Target, the chemotaxis response regulator CheY from Tistlia consotensis: MNEVAVVIADDDESQRREIAEFLDRLGVSHAEACDGGEAKKLFTEMQPKIVLLDMNMPKIDGVEAFRWMREQDSRAKIILMSGYMNRVREANESELGAFAVVEKPIPLRTLGQFIKNVLSGRVPA

Starting design, a 63-residue minibinder: SSAEKKSLIYMLFFAMERRDRVRRREDIGSEEKRELLREIEENMMILMFMLREVMEEEARERQ

Predicted structure:
Amino acid sequence: MNEVAVVIADDDESQRREIAEFLDRLGVSHAEACDGGEAKKLFTEMQPKIVLLDMNMPKIDGVEAFRWMREQDSRAKIILMSGYMNRVREANESELGAFAVVEKPIPLRTLGQFIKNVLSGRVPA
Amino acid sequence: SSAEKKSLIYMLFFAMERRDRVRRREDIGSEEKRELLREIEENMMILMFMLREVMEEEARERQ
């Protein structure tokens, strides 16, 4: 079996590790990418339901990776993460597909609970 | 926590802004627009629920 629930695409090793460890504690399967090339490969191979995509990966343009993923025939929910919200607003205004946008730093409890709620597919009362 | 509330409020405002933008788009098909709005509204409902939970948790802690 090659599928995971979440792909984490973030070139910040410390943050990527923190998110991955938190998802482990929640029992959420995941795979990690440190650049956009790995992210595209994992997106194709693992068919994630959620992609956490860092918009500020210096080796690979997060906007380019986002657009590529949106062009695929996938129902993945792409969550954009950024420390530079002006850039995210510009990208998202030209793109109709981001499921959510998160300003870094984000409390891990908030991120994890959001992911769990999205994966459950339920709208709590 | 204050940081949790800030993050959720920001995500909610972003979703609301996106919803308004999609509603005003006239260059996308009606099926595509409907699917986008449903997705955005689902996200907003999740965020509002989470925000309510954080606020209730804080109220209980102050008692």
């Amino acid at each position: 079996m090659n599928e995971v629930a979440v792909v984490i695409a973030d070139d910040d090793e410390s943050q990527r590790r923190e998110i991955a460890e938190f998802l482990d504690r929640l029992g959420v399967s995941h795979a990690e990418a440190c650049d956009g090339g790995e992210a595209k490969k994992l997106f194709t191979e693992m068919q994630p339901k959620i992609v956490l995509l860092d918009m500020n990966m210096p080796k690979i343009d997060g906007v380019e990776a986002f657009r590529w993923m949106r062009e695929q025939d996938s129902r993945a929910k792409i969550i954009l993460m950024s420390g530079y919200m002006n850039r995210v607003r510009e990208a998202n205004e030209s793109e109709l597909g981001a499921f959510a946008v998160v300003e870094k730093p984000i409390p891990l409890r908030t991120l994890g609970q959001f992911i769990k709620n999205v994966l459950s597919g339920r709208v709590p009362a | 926590s204050s940081a949790e509330k800030k993050s959720l409020i920001y995500m909610l405002f972003f979703a609301m802004e996106r919803r308004d933008r999609v509603r005003r788009r006239e260059d996308i098909g009606s099926e595509e627009k409907r699917e986008l709005l449903r997705e955005i509204e689902e996200n907003m409902m999740i965020l509002m629920f989470m925000l309510r939970e954080v606020m209730e948790e804080e109220a209980r802690e102050r008692q």

The binder laid two helices across a largely hydrophobic site that included the target's L96, F99, V101, V102 and F114. At one edge, binder E4 and E57 both formed salt bridges with target R109. All structures and binding outcomes here were computed, not measured. Residues cited with numbers above 63 belong to the target, and the rest to the binder. Each variant was built on the best design so far, the incumbent.

## Variant 1: N43R, E57D

In the modelled complex, the N43R and E57D variant bound far less favorably than the starting design. On helix 2, N43 had hydrogen-bonded to the backbone of target F99 and rested against F114, while E57 paired with R109. The variant could not be placed reliably, so neither swap could be singled out.

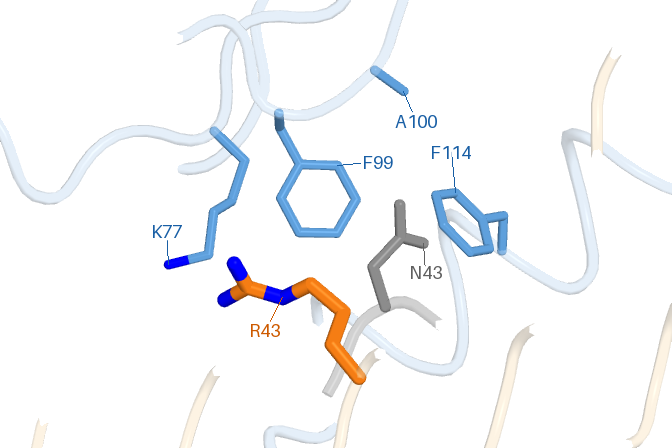
N43R near target K77, F99, A100 and F114, with the old side chain gray, the new one orange and target residues blue. Throughout, dashed lines are the polar contacts of just the one model drawn; a bond that most other predictions lack is treated as absent in the text.

## Variant 2: E4K, E17D

The bottom line on E4K with E17D was much poorer predicted binding. On helix 1, K4 put a positive charge beside target R109, and the shorter D17 lost the salt bridge to target R89. E57 also let go of R109. Charge repulsion plausibly added to the cost of these lost pairings.

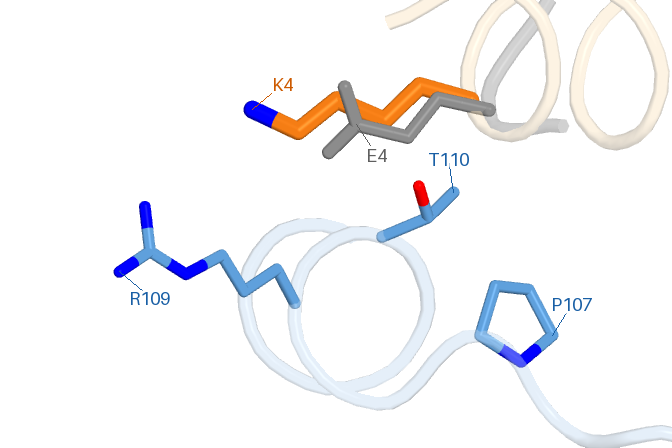
E4K beside target P107, R109 and T110.

## Variant 3: E4D, R25I, L47Q

Together, E4D, R25I and L47Q were predicted to reduce affinity. D4 kept the bridge to target R109 and traded P107 packing for a hydrogen bond to T110. Loop position 25 moved from target L96 to E95. Q47 still met F114, though a polar amide may suit that ring less well than leucine.

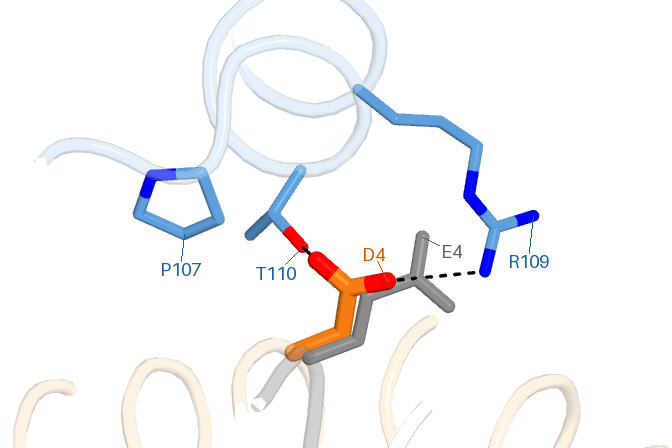
E4D with target P107, R109 and T110.

## Variant 4: Y10H, E57I

All told, the Y10H and E57I variant was expected to bind about as well as the incumbent, and it was not kept. H10 exchanged packing on target M85 for a hydrogen bond to E103, while I57 made no lasting contact. Either the bridge from E57 to R109 was dispensable or other changes compensated.

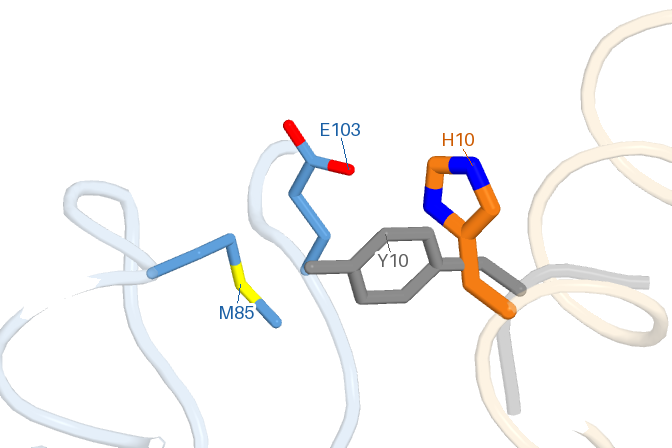
Y10H near target M85 and E103.

## Variant 5: F14Y, R21Y, E39D

The form carrying F14Y, R21Y and E39D was predicted to grip the target more tightly and became the incumbent. F14 had touched only target V101, whereas Y14 also reached N92, A98 and A100 and hydrogen-bonded to the A98 backbone. Y21 left N92 and E93 for L96, and D39 only grazed F99. The broader helix 1 contact may have helped, but no swap was isolated.

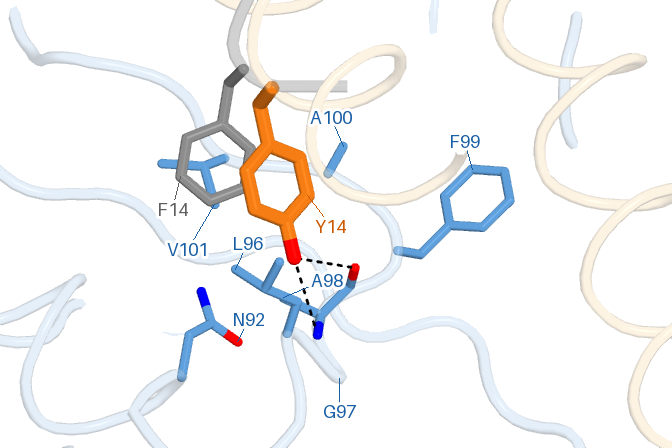
F14Y beside target N92 and residues L96 to V101.

## Variant 6: Y10V

Modelled with the target, Y10V bound about as favorably as the incumbent, which stayed. Y10 had leaned on target E103, while the smaller valine merely brushed E103 and M85. Y14 also lost its A98 and A100 contacts and gained V88. A ring at position 10 appeared unnecessary.

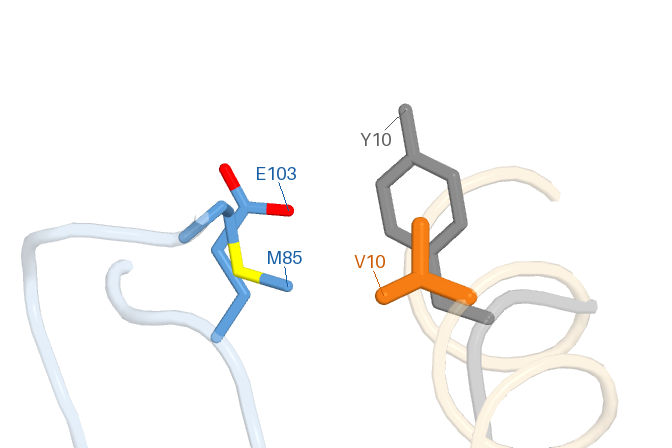
Y10V with target M85 and E103.

## Variant 7: L8P, L47R

For L8P with L47R, the prediction came down to much poorer binding. The leucines had contacted target T110 and F114 respectively, and no trustworthy complex emerged without them. Proline could have disrupted helix 1, and arginine would bring charge to a hydrophobic contact. Either might explain the loss.

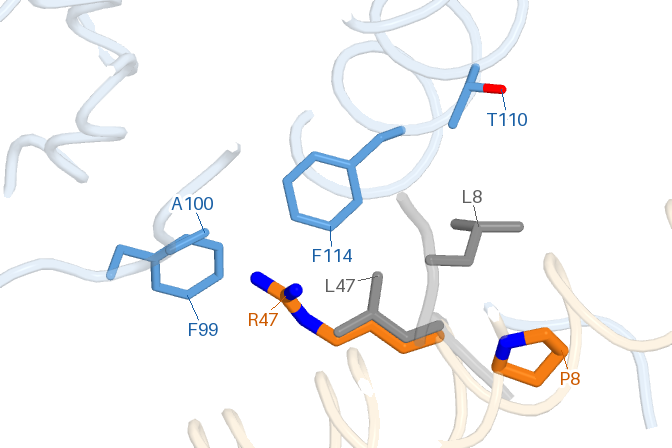
L47R and L8P laid onto the earlier design's pose, near target F99, A100, T110 and F114.

## Variant 8: N43F, R52L

The N43F and R52L pair was computed to be affinity-reducing. F43 lay against target F99, A100 and F114 but could not make asparagine's hydrogen bond to the F99 backbone. Binder M11 and L47 lost F114, and I46 lost V118, suggesting that the ring crowded its neighbors. Position 52 made no stable contact in either form.

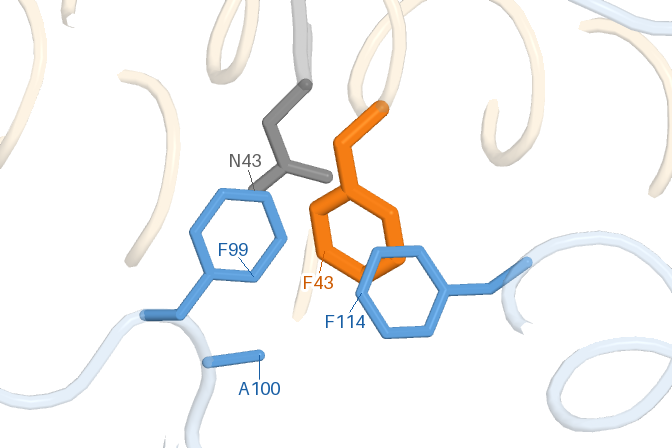
N43F among target F99, A100 and F114.

## Variant 9: E4Q

Overall, E4Q was predicted to bind the target more weakly. Glutamine preserved the packing on target P107 but lost the salt bridge to R109 and the hydrogen bond to T110. Because the two side chains are nearly the same size, this single swap pointed to the value of the negative charge.

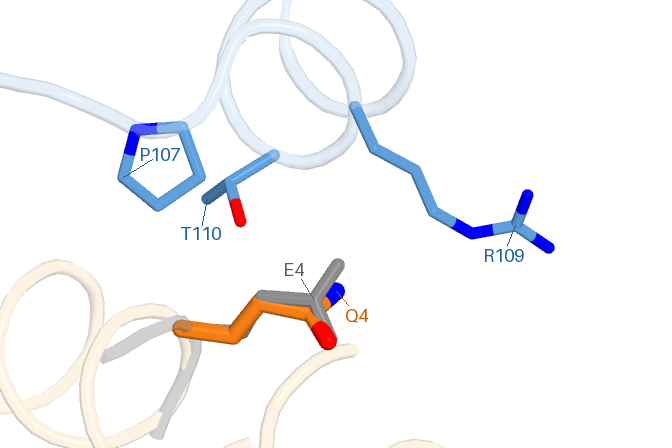
E4Q next to target P107, R109 and T110.

## Variant 10: E4T, Y14L

With E4T and Y14L, the binder's predicted grip was far looser. T4 retained only target P107. L14 contacted N92 but gave up A98, A100 and V101. The binder shifted, and R18 lost its hydrogen bonds to the L96 and A98 backbone while finding others. Removing the acid and removing the ring may both have contributed.

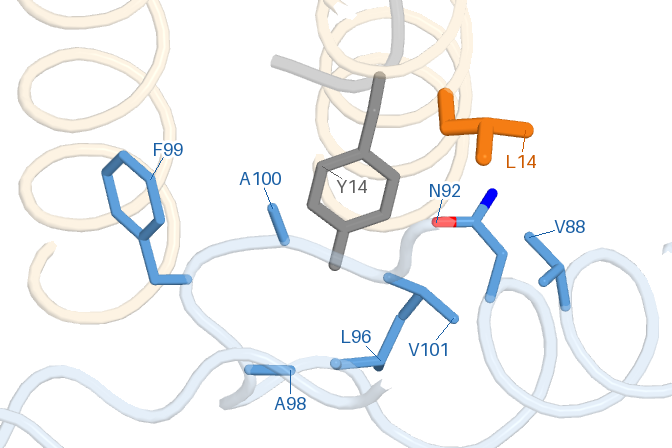
Y14L near target V88, N92, A98, A100 and V101.

## Variant 11: E4L

In the computed complex, E4L bound far less favorably than the incumbent. Leucine could reproduce neither glutamate's bridge to target R109 nor its hydrogen bond to T110, and no reliable binding arrangement emerged. The larger penalty than with glutamine suggested that polarity mattered here as well as charge.

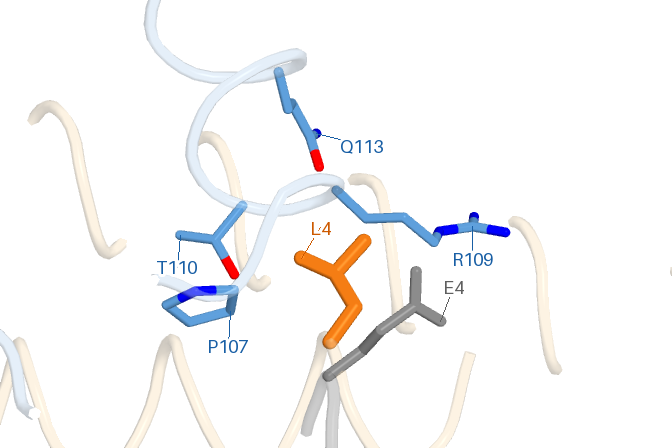
E4L with target P107, R109, T110 and Q113.

## Variant 12: S7G, L8V, Y14W

The net prediction for S7G, L8V and Y14W was much poorer binding. G7 lost target I106, and V8 scarcely reached T110. W14 kept its packing on A98, A100 and V101 without the hydrogen bond. The binder moved, breaking the bridge from E4 to R109. A less stable helix 1 or the bulkier ring could have been responsible.

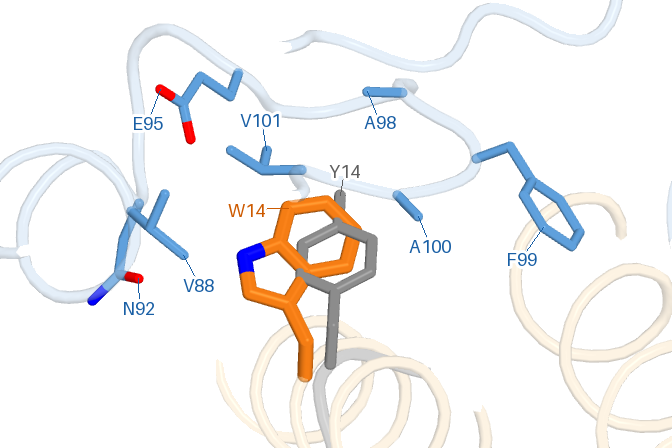
Y14W beside target N92, E95, A98, A100 and V101.

## Variant 13: E42F

E42F was predicted to enhance affinity and was carried forward. The glutamate on helix 2 had made no lasting contact, whereas phenylalanine settled against V118, G121, R122 and V123 near the target's C-terminus. Binder F49 also gained A125, and E35 paired with target R75. The benefit probably came from covering more nonpolar surface with a previously idle position.

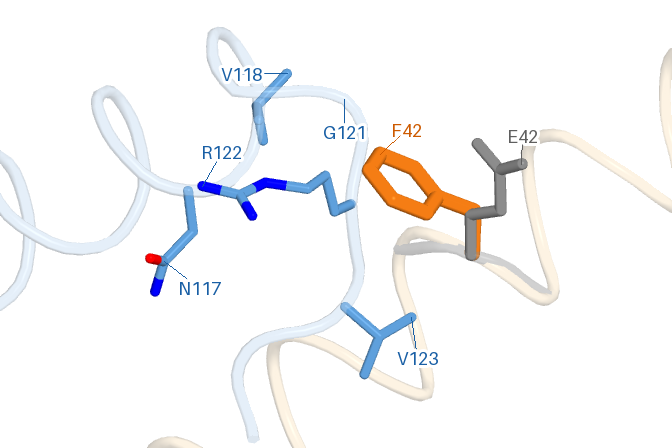
E42F near target N117, V118, G121, R122 and V123.

## Variant 14: S7R, N43L, F49I

Taken together, S7R, N43L and F49I were expected to weaken binding greatly. The binder shifted, with R7 touching target E103 instead of I106. L43 lost the hydrogen bond to the F99 backbone and made only glancing contacts, while I49 let go of P124 and A125. With three contact points altered, the loss could not be apportioned.

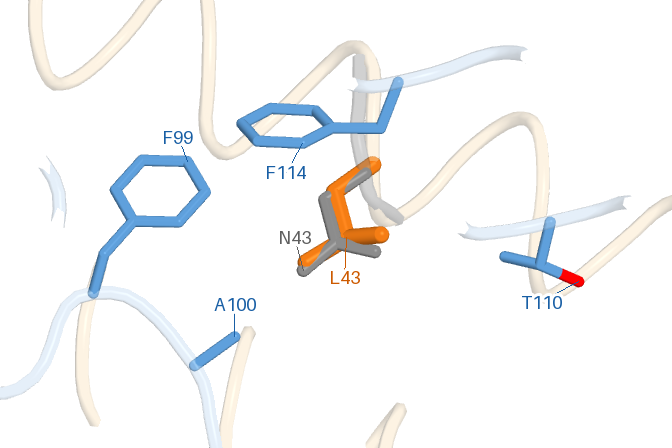
N43L near target F99, A100, T110 and F114, with the old binder laid onto the new pose.

## Variant 15: L8M, F42N, I46L

The L8M, F42N and I46L form held the target far less tightly in the prediction. M8 still met target T110, but N42 kept only a faint touch on V123. L46 retained F114 while losing N117 and V118, and E4 lost its P107 and T110 contacts. Thinner packing along helix 2 was a likely contributor.

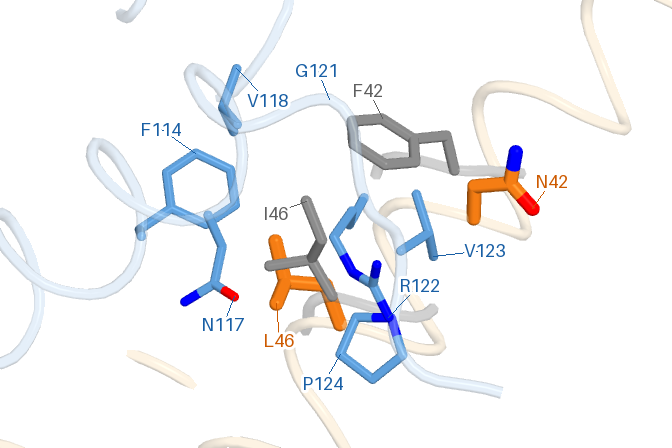
I46L and F42N with target F114, N117, V118 and residues G121 to P124.

## Variant 16: Y14F

Modelled in the complex, Y14F bound about as favorably as the incumbent, so tyrosine stayed. Removing the hydroxyl cost hydrogen bonds to target N92 and the L96 and A98 backbone, and the ring now rested on V88 and V101. The hydroxyl seemed optional in this background, although a new bridge from D39 to target K77 may have offset its loss.

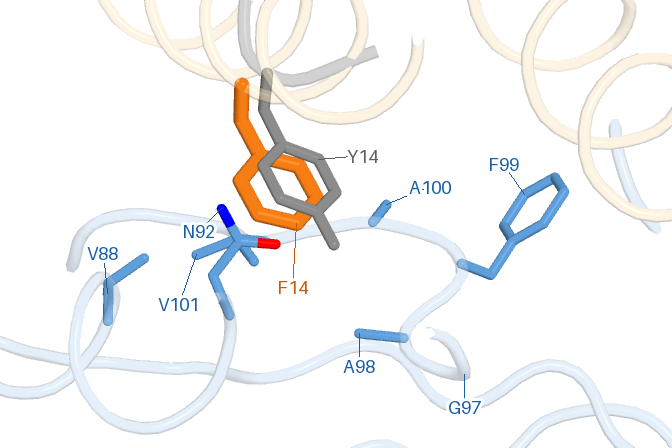
Y14F near target V88, N92 and residues G97 to V101.

## Variant 17: E4N, E57S

The computed verdict on E4N with E57S was much poorer binding. These swaps removed both acidic partners of target R109, and the binder could not be positioned with confidence. Earlier single swaps at position 4 made E4N the likelier cause, without excluding a cost from E57S.

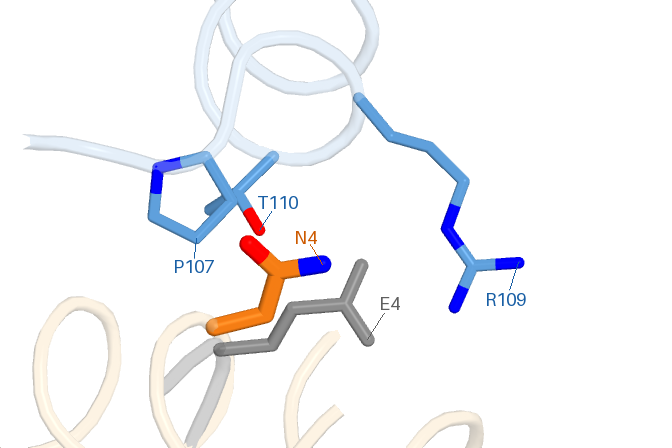
E4N laid onto the earlier design's pose, beside target P107, R109 and T110.

## Variant 18: Y21R, M45A

Y21R with M45A was predicted to be affinity-enhancing, and the variant became the incumbent. The restored arginine gave up tyrosine's contacts with target S94, E95 and L96 and only skimmed N92 and G97. A45 still touched V123. These local changes did not explain the gain. It may have arisen elsewhere, since binder I28 and L36 now reached L96 and D39 bridged to K77.

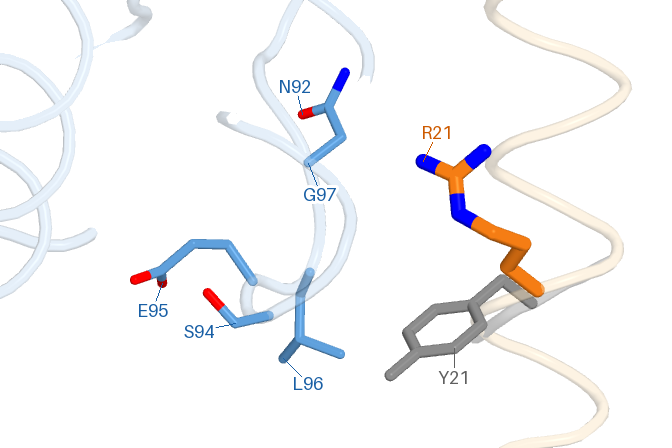
Y21R near target N92, S94, E95, L96 and G97.

## Variant 19: R18F, F42N

All told, the R18F and F42N variant was predicted to bind far more weakly. R18 had hydrogen-bonded to the backbone of target L96, G97 and A98, while F18 offered only packing on L96 and G97. N42 kept just V123 from phenylalanine's broad patch, and D39 lost K77. Both swaps removed plausible anchors, and their effects could not be separated.

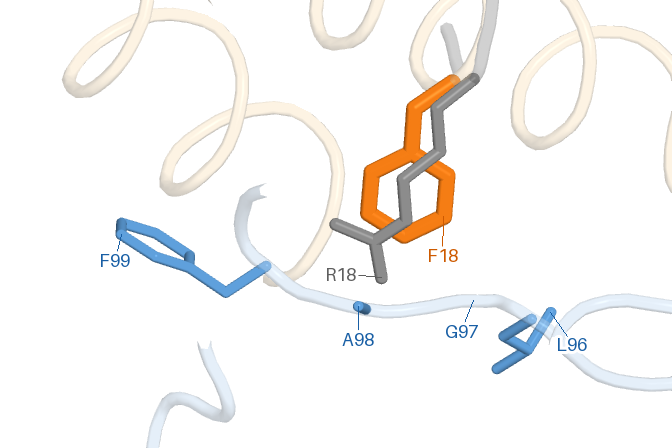
R18F beside target L96, G97, A98 and F99.

## The resulting design

Variant 18 was the best overall, with far better predicted binding than the start. It carried F14Y, E39D, E42F and M45A, position 21 having returned to arginine.

Final sequence: SSAEKKSLIYMLFYAMERRDRVRRREDIGSEEKRELLRDIEFNMAILMFMLREVMEEEARERQ

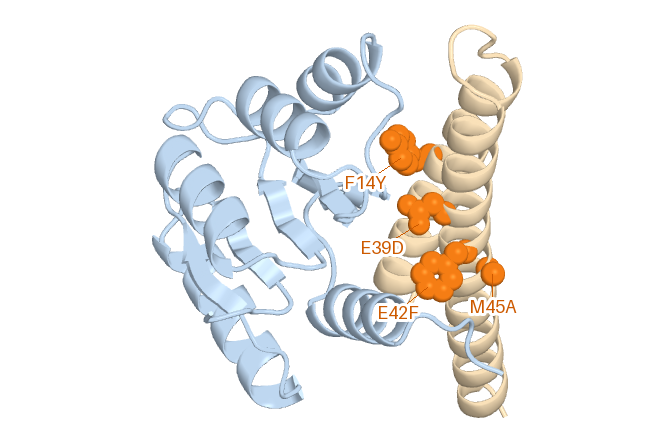
The whole final complex, with the target pale blue, the binder pale orange and side chains that differ from the start as orange spheres.

On helix 1, the predictions favored glutamate at position 4, facing target R109 and T110, and tyrosine or phenylalanine at 14, against V101. On helix 2, they favored phenylalanine at 42, covering the target from V118 to V123. Single swaps supported each of these choices.

Combined swaps less directly favored keeping R18 and N43, whose polar side chains bonded to the target's backbone from L96 to F99. They also supported hydrophobic I46 and L47 against target F114, where the untested M11 and M50 sat as well. Position 10 tolerated change, and alanine sufficed at 45.

The predictions disfavored removing the negative charge at 4. Variants also fared worse when they included leucine or tryptophan at 14, asparagine at 42, a hydrophobic or charged residue at 43, a polar one at 47, or proline or glycine in helix 1. The favored binder paired an acid with R109, offered hydrogen bonds to the target's exposed loop backbone, and packed nonpolar side chains from F114 out to the C-terminal tail.